Redesigning a Minibinder Against an Acidic, Loop-Built Surface of a DUF3828 Protein

The target is a DUF3828 domain-containing protein from Stenotrophomonas, and the site considered here poses an awkward chemical problem. It is built almost wholly from loops, rich in aspartate and glycine, with few nonpolar side chains to bury. A binder must therefore satisfy charge and exposed backbone while making the most of small greasy patches. No measured affinities underlie the outcomes below; they are predictions, and the structures are likewise computed.

Target sequence: MSQWTRVCGGLAVALLCAPTAQAGQACDDPVVVARRFQQASMDGLLATPAEVLTPALGRLFAEERDCQEREQGICHLDSDPWLDGQDGEIDAPFAFARVAGSAADVATVEVRYAVWGEPYRVLLSLRQRGDGCWGVDDMTTQRGSRLRDQLTEPL

Starting binder sequence: RRLDPDRLSPATREIALAILREAAEEAGGEVEPSLAEEFEVRPSRVRDAPPSPASLRRVYRLLLRRLRRRFPGPALREAARRRARELGVPLD

Predicted complex (target, then binder):
Amino acid sequence: MSQWTRVCGGLAVALLCAPTAQAGQACDDPVVVARRFQQASMDGLLATPAEVLTPALGRLFAEERDCQEREQGICHLDSDPWLDGQDGEIDAPFAFARVAGSAADVATVEVRYAVWGEPYRVLLSLRQRGDGCWGVDDMTTQRGSRLRDQLTEPL
Amino acid sequence: RRLDPDRLSPATREIALAILREAAEEAGGEVEPSLAEEFEVRPSRVRDAPPSPASLRRVYRLLLRRLRRRFPGPALREAARRRARELGVPLD
Repeated sequence: MSQWTRVCGGLAVALLCAPTAQAGQACDDPVVVARRFQQASMDGLLATPAEVLTPALGRLFAEERDCQEREQGICHLDSDPWLDGQDGEIDAPFAFARVAGSAADVATVEVRYAVWGEPYRVLLSLRQRGDGCWGVDDMTTQRGSRLRDQLTEPL
Repeated sequence: RRLDPDRLSPATREIALAILREAAEEAGGEVEPSLAEEFEVRPSRVRDAPPSPASLRRVYRLLLRRLRRRFPGPALREAARRRARELGVPLD
């Protein structure tokens, strides 16, 4: 019975220096990331996992959490960006579509739903992160309010 | 940060005003009169619907922030909290 002759460690030094590391799973496309962001953010925007955000938006979320603790509740975020307001009820279903004409390193996903039964939509801006995967970078409401602007307004 | 009275449903506005009135009674009749006046001059532009728990919590927290800035003692906030609980506002 002949054994397997593995040459991985033999004279093939170049082969030994080529680890087959898969950097985790393949990246989700922008529409899948947008869907994950919507699902994770429904009960708490700032609890959205960092893995679906760009580092820039993730830092703003962390800063807002710290500020809400210092201010005992309200800091910059005084509305629900999905409502684009302070009152309302968000109605499923959510429909996601990538907007044509985006730059290669930027993706825009339109999300359509309803607030109190009235059609509504937002635009999610996504950018590639350092690992090459997409993250949500900003959110623009139907009325043109941008989440990053809201999070950085002077108090 | 400010409440937008015209973007609150009539039901949510009624709860906000009831909370403000309770705090005013605790303070001897004077609380944030400009906020109550804003509700009168800015009628609701949104549909009348049952308020959601998340909306009530958000509005309540904005009211508390405004009361805290003008009246630093705990009595007004405790009166507002008591009334909010009676009206079903989630306080956690």

In the starting model, the binder's N-terminal loop runs along the target's Q86 and D87, its 46–49 loop lies against the target's W116, and its helix 3 spans the target's E71, I74, D80 and Q86. Each design below changes the parent sequence, the best one so far.

1. The first design carries L62Y/R66N, both in the binder's helix 3. The predicted effect is strongly negative, and the parent sequence stands. L62 nestles against the target's I74, D78 and Q86, whereas R66 has no steady target contact. The variant has no reliable modelled placement, so its new contacts cannot be read. Tyrosine's larger, polar-tipped ring may not fit where leucine did.

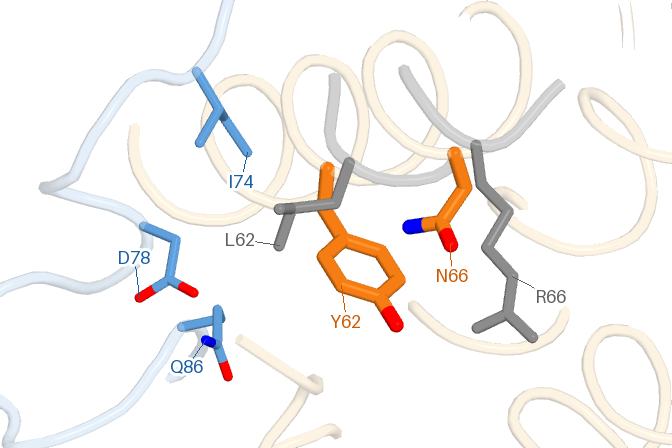
Mutations L62Y and R66N near the target's I74, D78 and Q86, with old side chains gray, new ones orange and target residues blue. Dashes in these pictures mark polar contacts in a single prediction; the text goes by what most predictions agree on, which may be fewer bonds.

2. Next comes L8S/R68Y, one mutation in the N-terminal loop and one in helix 3. Predicted affinity decreases greatly, so neither is kept. L8 rests on the target's Q86, and the side chain of R68 hydrogen-bonds to the backbone of E71. The model gives no trustworthy pose for the pair. Serine offers less nonpolar surface and tyrosine lacks arginine's charge; either change could be costly.

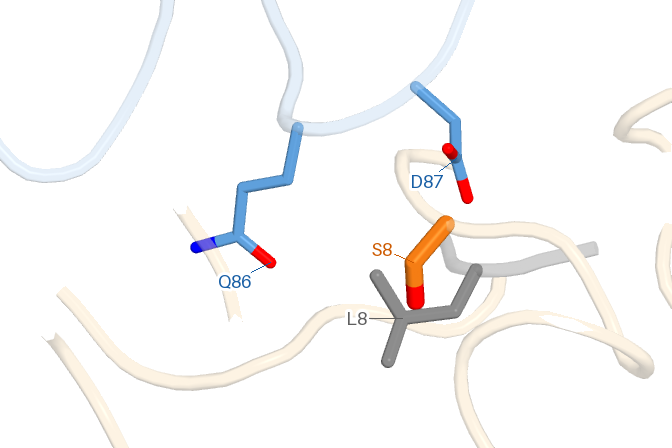
Mutation L8S near the target's Q86 and D87.

3. A49Y/S55Q alters the loop facing W116 and helix 3. The modelled interaction gets much weaker, and the parent sequence is retained. A49 touches the target's W116, while the S55 side chain hydrogen-bonds to D87 and to the backbone of G88. How the new residues sit is uncertain. Both are bulkier than those they replace, which may crowd close contacts.

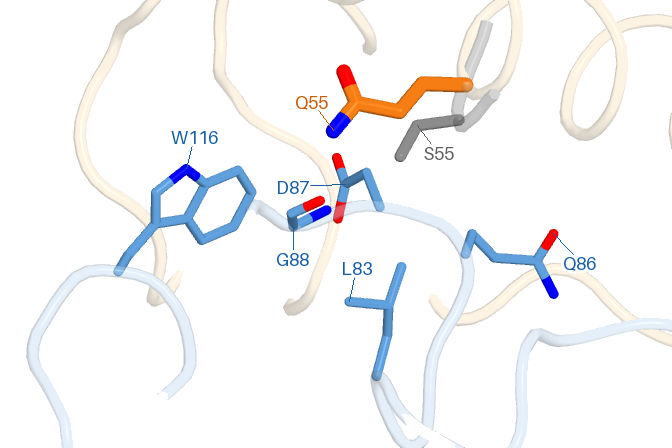
Mutation S55Q near the target's L83, Q86, D87, G88 and W116.

4. T12V/R70N places one mutation in helix 1 and one in helix 3. Predicted binding is improved, and this becomes the parent sequence. T12 both hydrogen-bonds to and packs against the target's D87; V12 keeps only the packing. Position 70 has no steady contact before or after. The lost hydrogen bond may be affordable because S9 and S55 also bond to D87. Elsewhere, D4 gains a salt bridge with the target's R143, though L8 loses its packing on Q86.

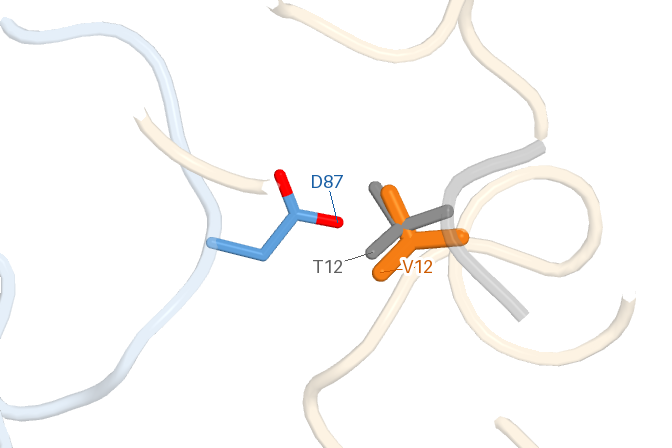
Mutation T12V near the target's D87.

5. R1E/R58K changes the first residue of the binder and a central arginine of helix 3. Together they are predicted to destabilize the complex severely, and they are dropped. R1 only grazes the target's D78 and Q150, but R58 forms a salt bridge with D80 and a side-chain hydrogen bond to the backbone of Q86. No dependable pose emerges. Glutamate puts negative charge near an aspartate, a plausible source of repulsion.

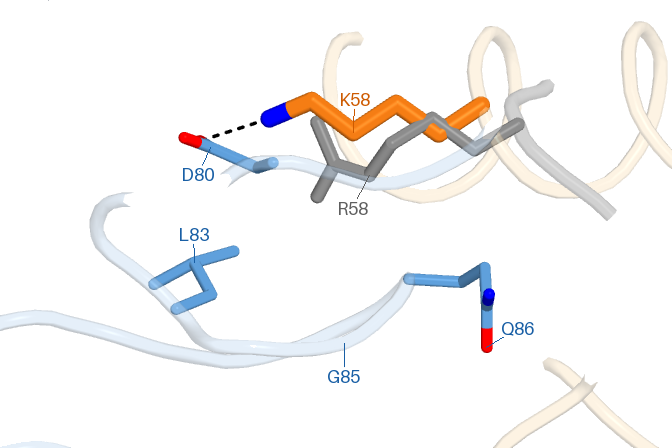
Mutation R58K near the target's D80, L83, G85 and Q86.

6. D4N/R47P touches two binder loops. The predicted effect is positive, and both mutations pass into the parent sequence. N4 keeps the backbone hydrogen bond to the target's Q86 but gives up D4's salt bridge with R143. P47 still packs on W116, as R47 did. Removing a negative charge from a binder facing many aspartates may outweigh the lost salt bridge, though the pair cannot be separated.

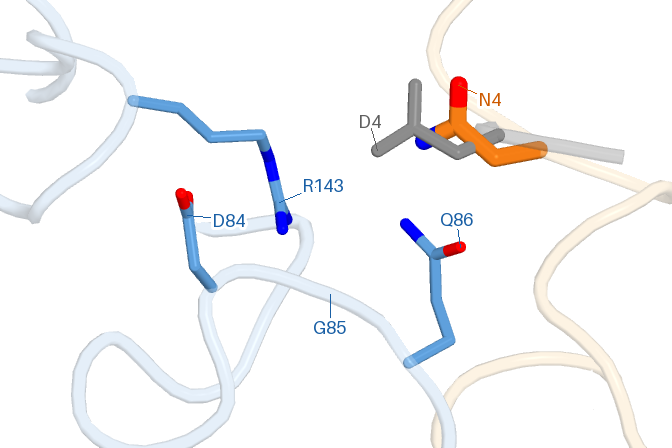
Mutation D4N near the target's D84, G85, Q86 and R143.

7. P47E/R58S returns to the W116 loop and to helix 3. Predicted binding is drastically reduced; the parent sequence remains. P47 packs on the target's W116, and R58 holds D80 and the backbone of Q86. The variant's placement is too uncertain to compare. Serine is short and uncharged, so it cannot replace arginine's salt bridge.

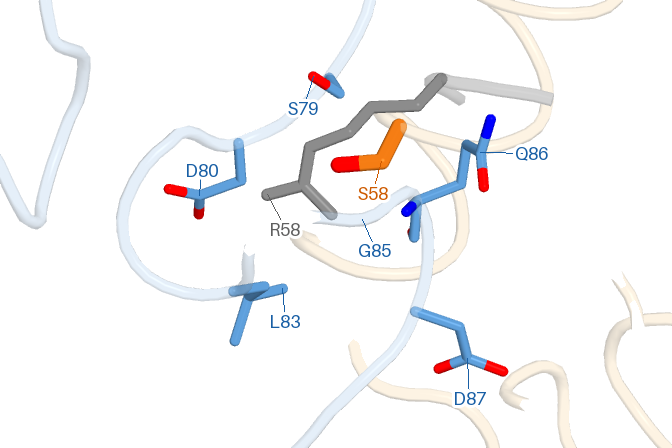
Mutation R58S near the target's S79, D80, L83, G85, Q86 and D87.

8. L3S/R58H pairs an N-terminal loop mutation with another substitution in helix 3. The modelled interaction becomes far weaker, and the design is set aside. L3 makes only slight contact with the target's Q86, while R58 bridges to D80 and bonds to the backbone of Q86. The model does not settle on a pose. Histidine is shorter than arginine and largely uncharged at neutral pH, which probably suits D80 poorly.

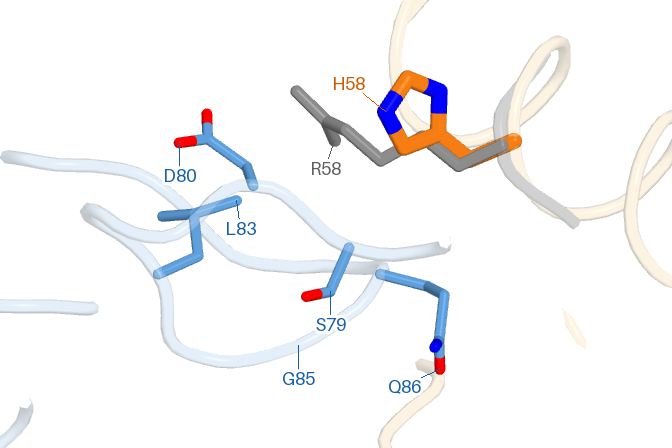
Mutation R58H laid onto the earlier design's pose, near the target's S79, D80, L83, G85 and Q86.

9. V12M/S55Y alters helix 1 and helix 3, both beside the target's D87. Predicted affinity falls sharply, leaving the parent sequence in place. V12 packs on D87; S55 packs there too, and its side chain hydrogen-bonds to D87 and to the backbone of Q86. The new arrangement is unresolved. Two larger side chains around one aspartate may simply need more room than it offers.

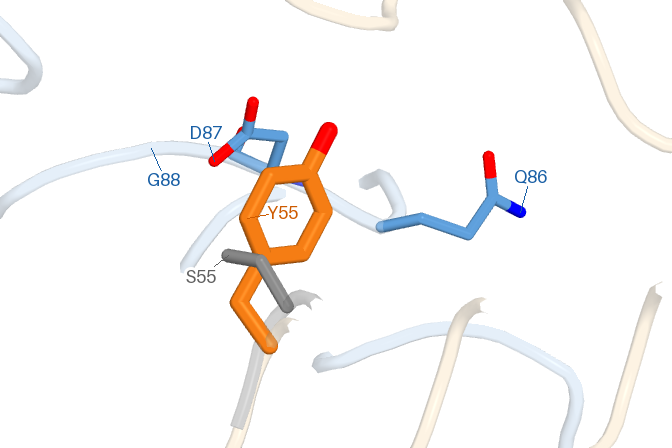
Mutation S55Y laid onto the earlier design's pose, near the target's Q86, D87 and G88.

10. L3H/R65L combines the N-terminal loop with helix 3. The outcome is a large predicted loss of binding, and neither mutation is adopted. L3 lies at the edge of the target's Q86. R65 packs on I74, and its side chain hydrogen-bonds to the backbone of C75. Leucine cannot make that hydrogen bond, but without a convincing pose the cause stays open.

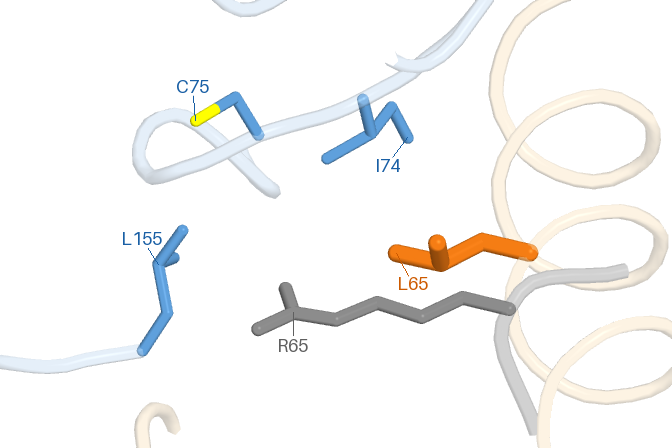
Mutation R65L near the target's I74, C75 and L155.

11. L3I/L62D again joins those two regions. It is predicted to destabilize the complex markedly, so the parent sequence holds. L3 has little contact to lose, whereas L62 packs on the target's I74, D78 and Q86. The variant cannot be placed with confidence. Aspartate swaps a nonpolar side chain for a negative one close to D78, an unfavorable exchange on charge alone.

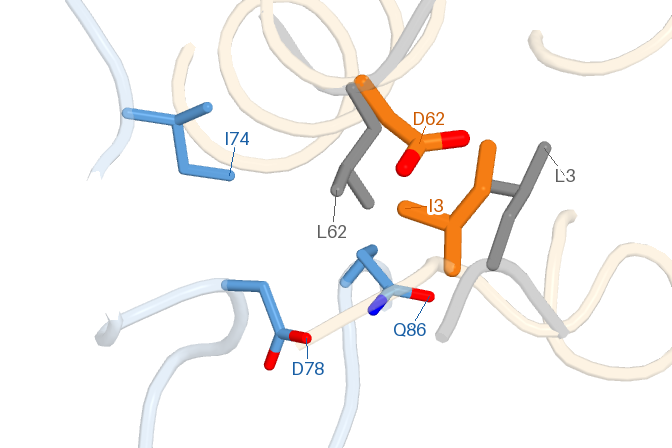
Mutations L62D and L3I laid onto the earlier design's pose, near the target's I74, D78 and Q86.

12. R7L/R61Q removes two arginines, one from the N-terminal loop and one from helix 3. The predicted effect is heavily negative, and both are discarded. R7 sits close to the like-charged R143 of the target, but its side chain also hydrogen-bonds to the backbone of D84. L7 packs on G85 instead, while Q61 still packs on I74 as R61 did. The missing hydrogen bond at position 7 may matter more than relief from like charge.

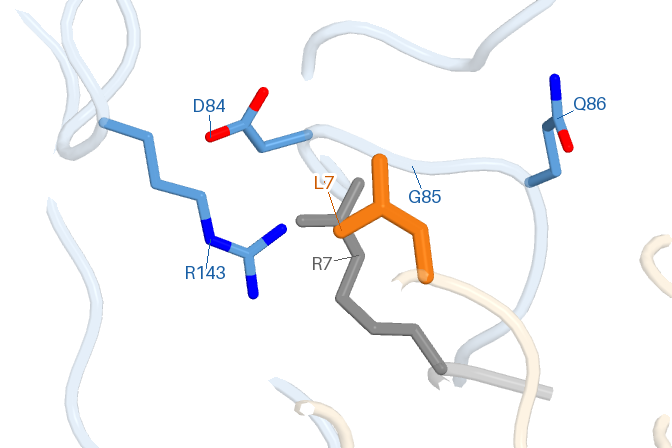
Mutation R7L near the target's D84, G85, Q86 and R143.

13. L8D/R58K changes the N-terminal loop and helix 3. Predicted binding drops steeply, and the parent sequence is unchanged. L8 makes light contact with the target's Q86 and D87; R58 bridges to D80 and bonds to the backbone of Q86. No firm pose is available. Lysine keeps the positive charge but has fewer hydrogen-bonding groups than arginine, while aspartate adds negative charge beside D87.

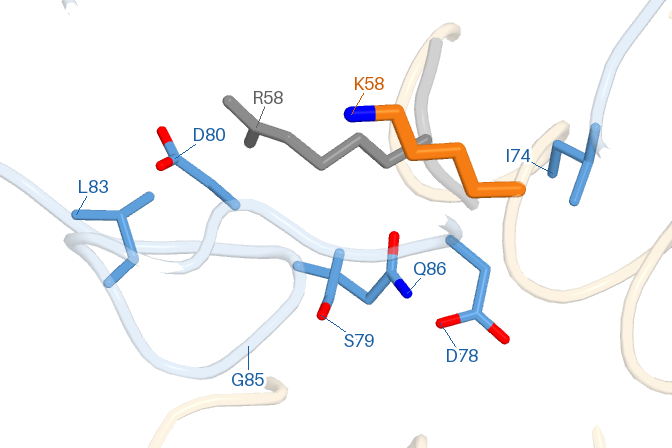
Mutation R58K near the target's I74, D78, S79, D80, L83, G85 and Q86.

14. L3R/L8R puts two arginines into the N-terminal loop. The modelled interaction is greatly weakened, and the mutations go no further. Both leucines touch the target's Q86 lightly, and L8 also brushes D87. Positive charge near D87 might be expected to help, yet it does not. The contacts do not explain why, since the variant lacks a settled pose.

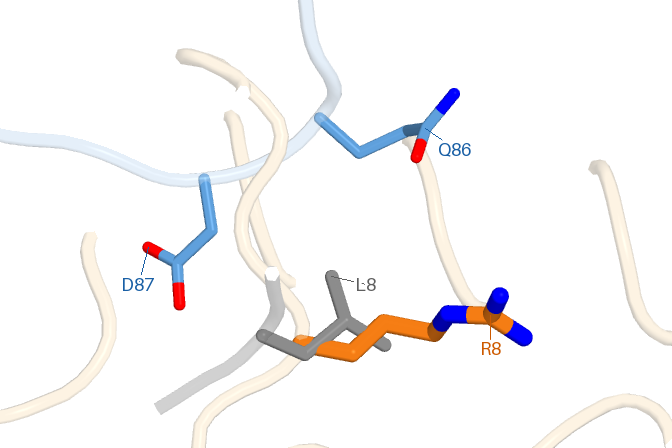
Mutation L8R laid onto the earlier design's pose, near the target's Q86 and D87.

15. P47K/R69D mutates the W116 loop and helix 3. Predicted affinity decreases greatly, and the parent sequence stays. P47 packs on the target's W116, but K47 has no steady contact; position 69 has none in either case. S55 also loses its side-chain hydrogen bond to the backbone of Q86. Losing the contact with W116 is a likely part of the cost.

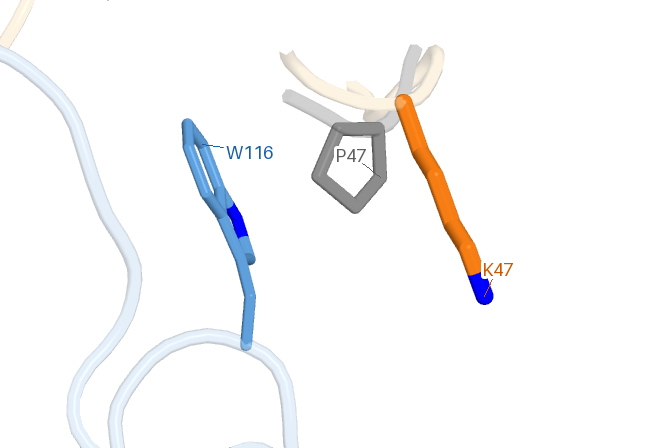
Mutation P47K near the target's W116.

16. R61L/R65M replaces two arginines of helix 3 with nonpolar residues. Predicted binding is improved, and the pair enters the parent sequence. Both positions keep packing on the target's I74, although M65 gives up the side-chain hydrogen bond R65 made to the backbone of C75. L8 regains packing on Q86. Nonpolar side chains probably suit isoleucine better than charged ones, though the two mutations are not tested apart.

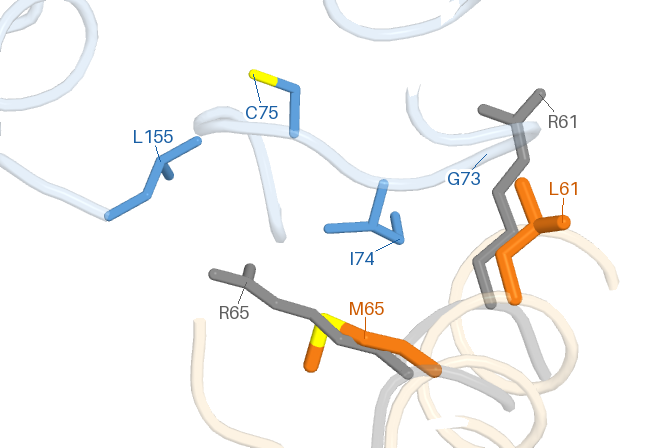
Mutations R65M and R61L near the target's G73, I74, C75 and L155.

17. R1I/V12S alters the N-terminus and helix 1. The pair is predicted to destabilize the complex strongly, so it is rejected. R1's backbone hydrogen-bonds to the target's D78 and its side chain packs on L155; I1 packs on I74 and D78 instead. S12 exchanges packing on D87 for a hydrogen bond. The lost contacts at position 1 may contribute, but new ones appear, and the size of the drop is not fully explained.

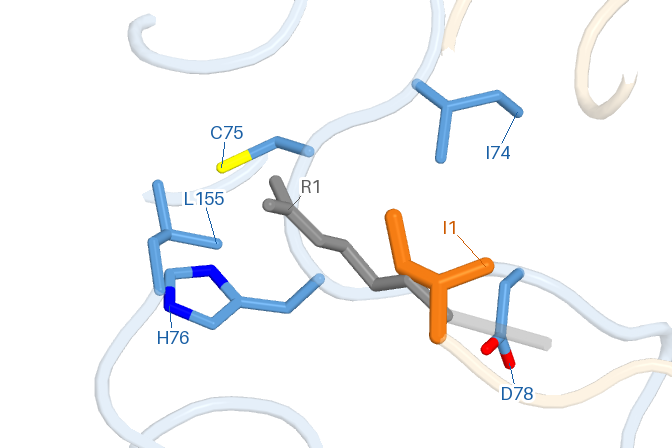
Mutation R1I near the target's I74, C75, H76, D78 and L155.

18. L8R/S55T changes the N-terminal loop and helix 3. Its predicted effect is strongly negative, and the parent sequence is kept. L8 packs on the target's Q86, and S55 both packs on and hydrogen-bonds to D87. No pose is convincing enough to show what replaces them. Threonine retains the hydroxyl but adds a methyl group, so tight space at position 55 is one possible reason.

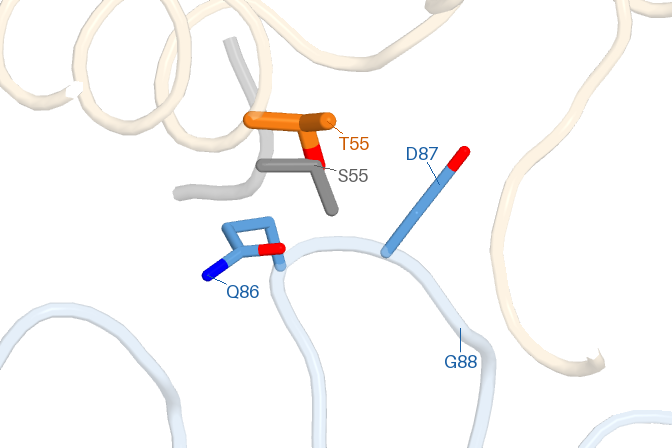
Mutation S55T near the target's Q86, D87 and G88.

The overall best is therefore the design reached with R61L/R65M, which also carries T12V, R70N, D4N and R47P. Its modelled interface is confident, and its predicted affinity is far higher than that of the starting binder.

Final binder sequence: RRLNPDRLSPAVREIALAILREAAEEAGGEVEPSLAEEFEVRPSRVPDAPPSPASLRRVYLLLLMRLRRNFPGPALREAARRRARELGVPLD

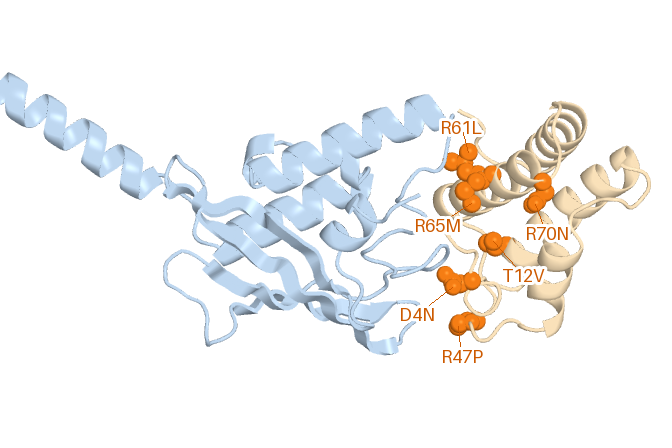
The whole final complex, with the target pale blue, the binder pale orange and the side chains that differ from the start shown as orange spheres.

What this target wants from a binder, as far as the predictions go, is a few well-placed polar groups around compact nonpolar contacts. They favor arginine at position 58, facing D80 and the backbone of Q86; lysine, serine and histidine all accompany large losses, though always with a second mutation. They favor a small serine at position 55 beside D87, where glutamine, tyrosine and threonine fare badly in combination.

Nonpolar residues are favored against I74: leucine at 62 and, as a pair, leucine at 61 and methionine at 65. Leucine at 65 fails alongside L3H, so greasiness alone may not suffice there. Leucine at 8 is preferred to serine, aspartate or arginine, and proline at 47 to glutamate or lysine against W116. Valine at 12 and asparagine at 4 belong to improved pairs, so their separate shares are unknown.

The predictions also favor keeping arginine at positions 1 and 7, with less certainty about why. The changes to avoid are added negative charge near the target's aspartates, bulk around D87, and the loss of R58. Position 3 remains unresolved, because every change there comes with another mutation.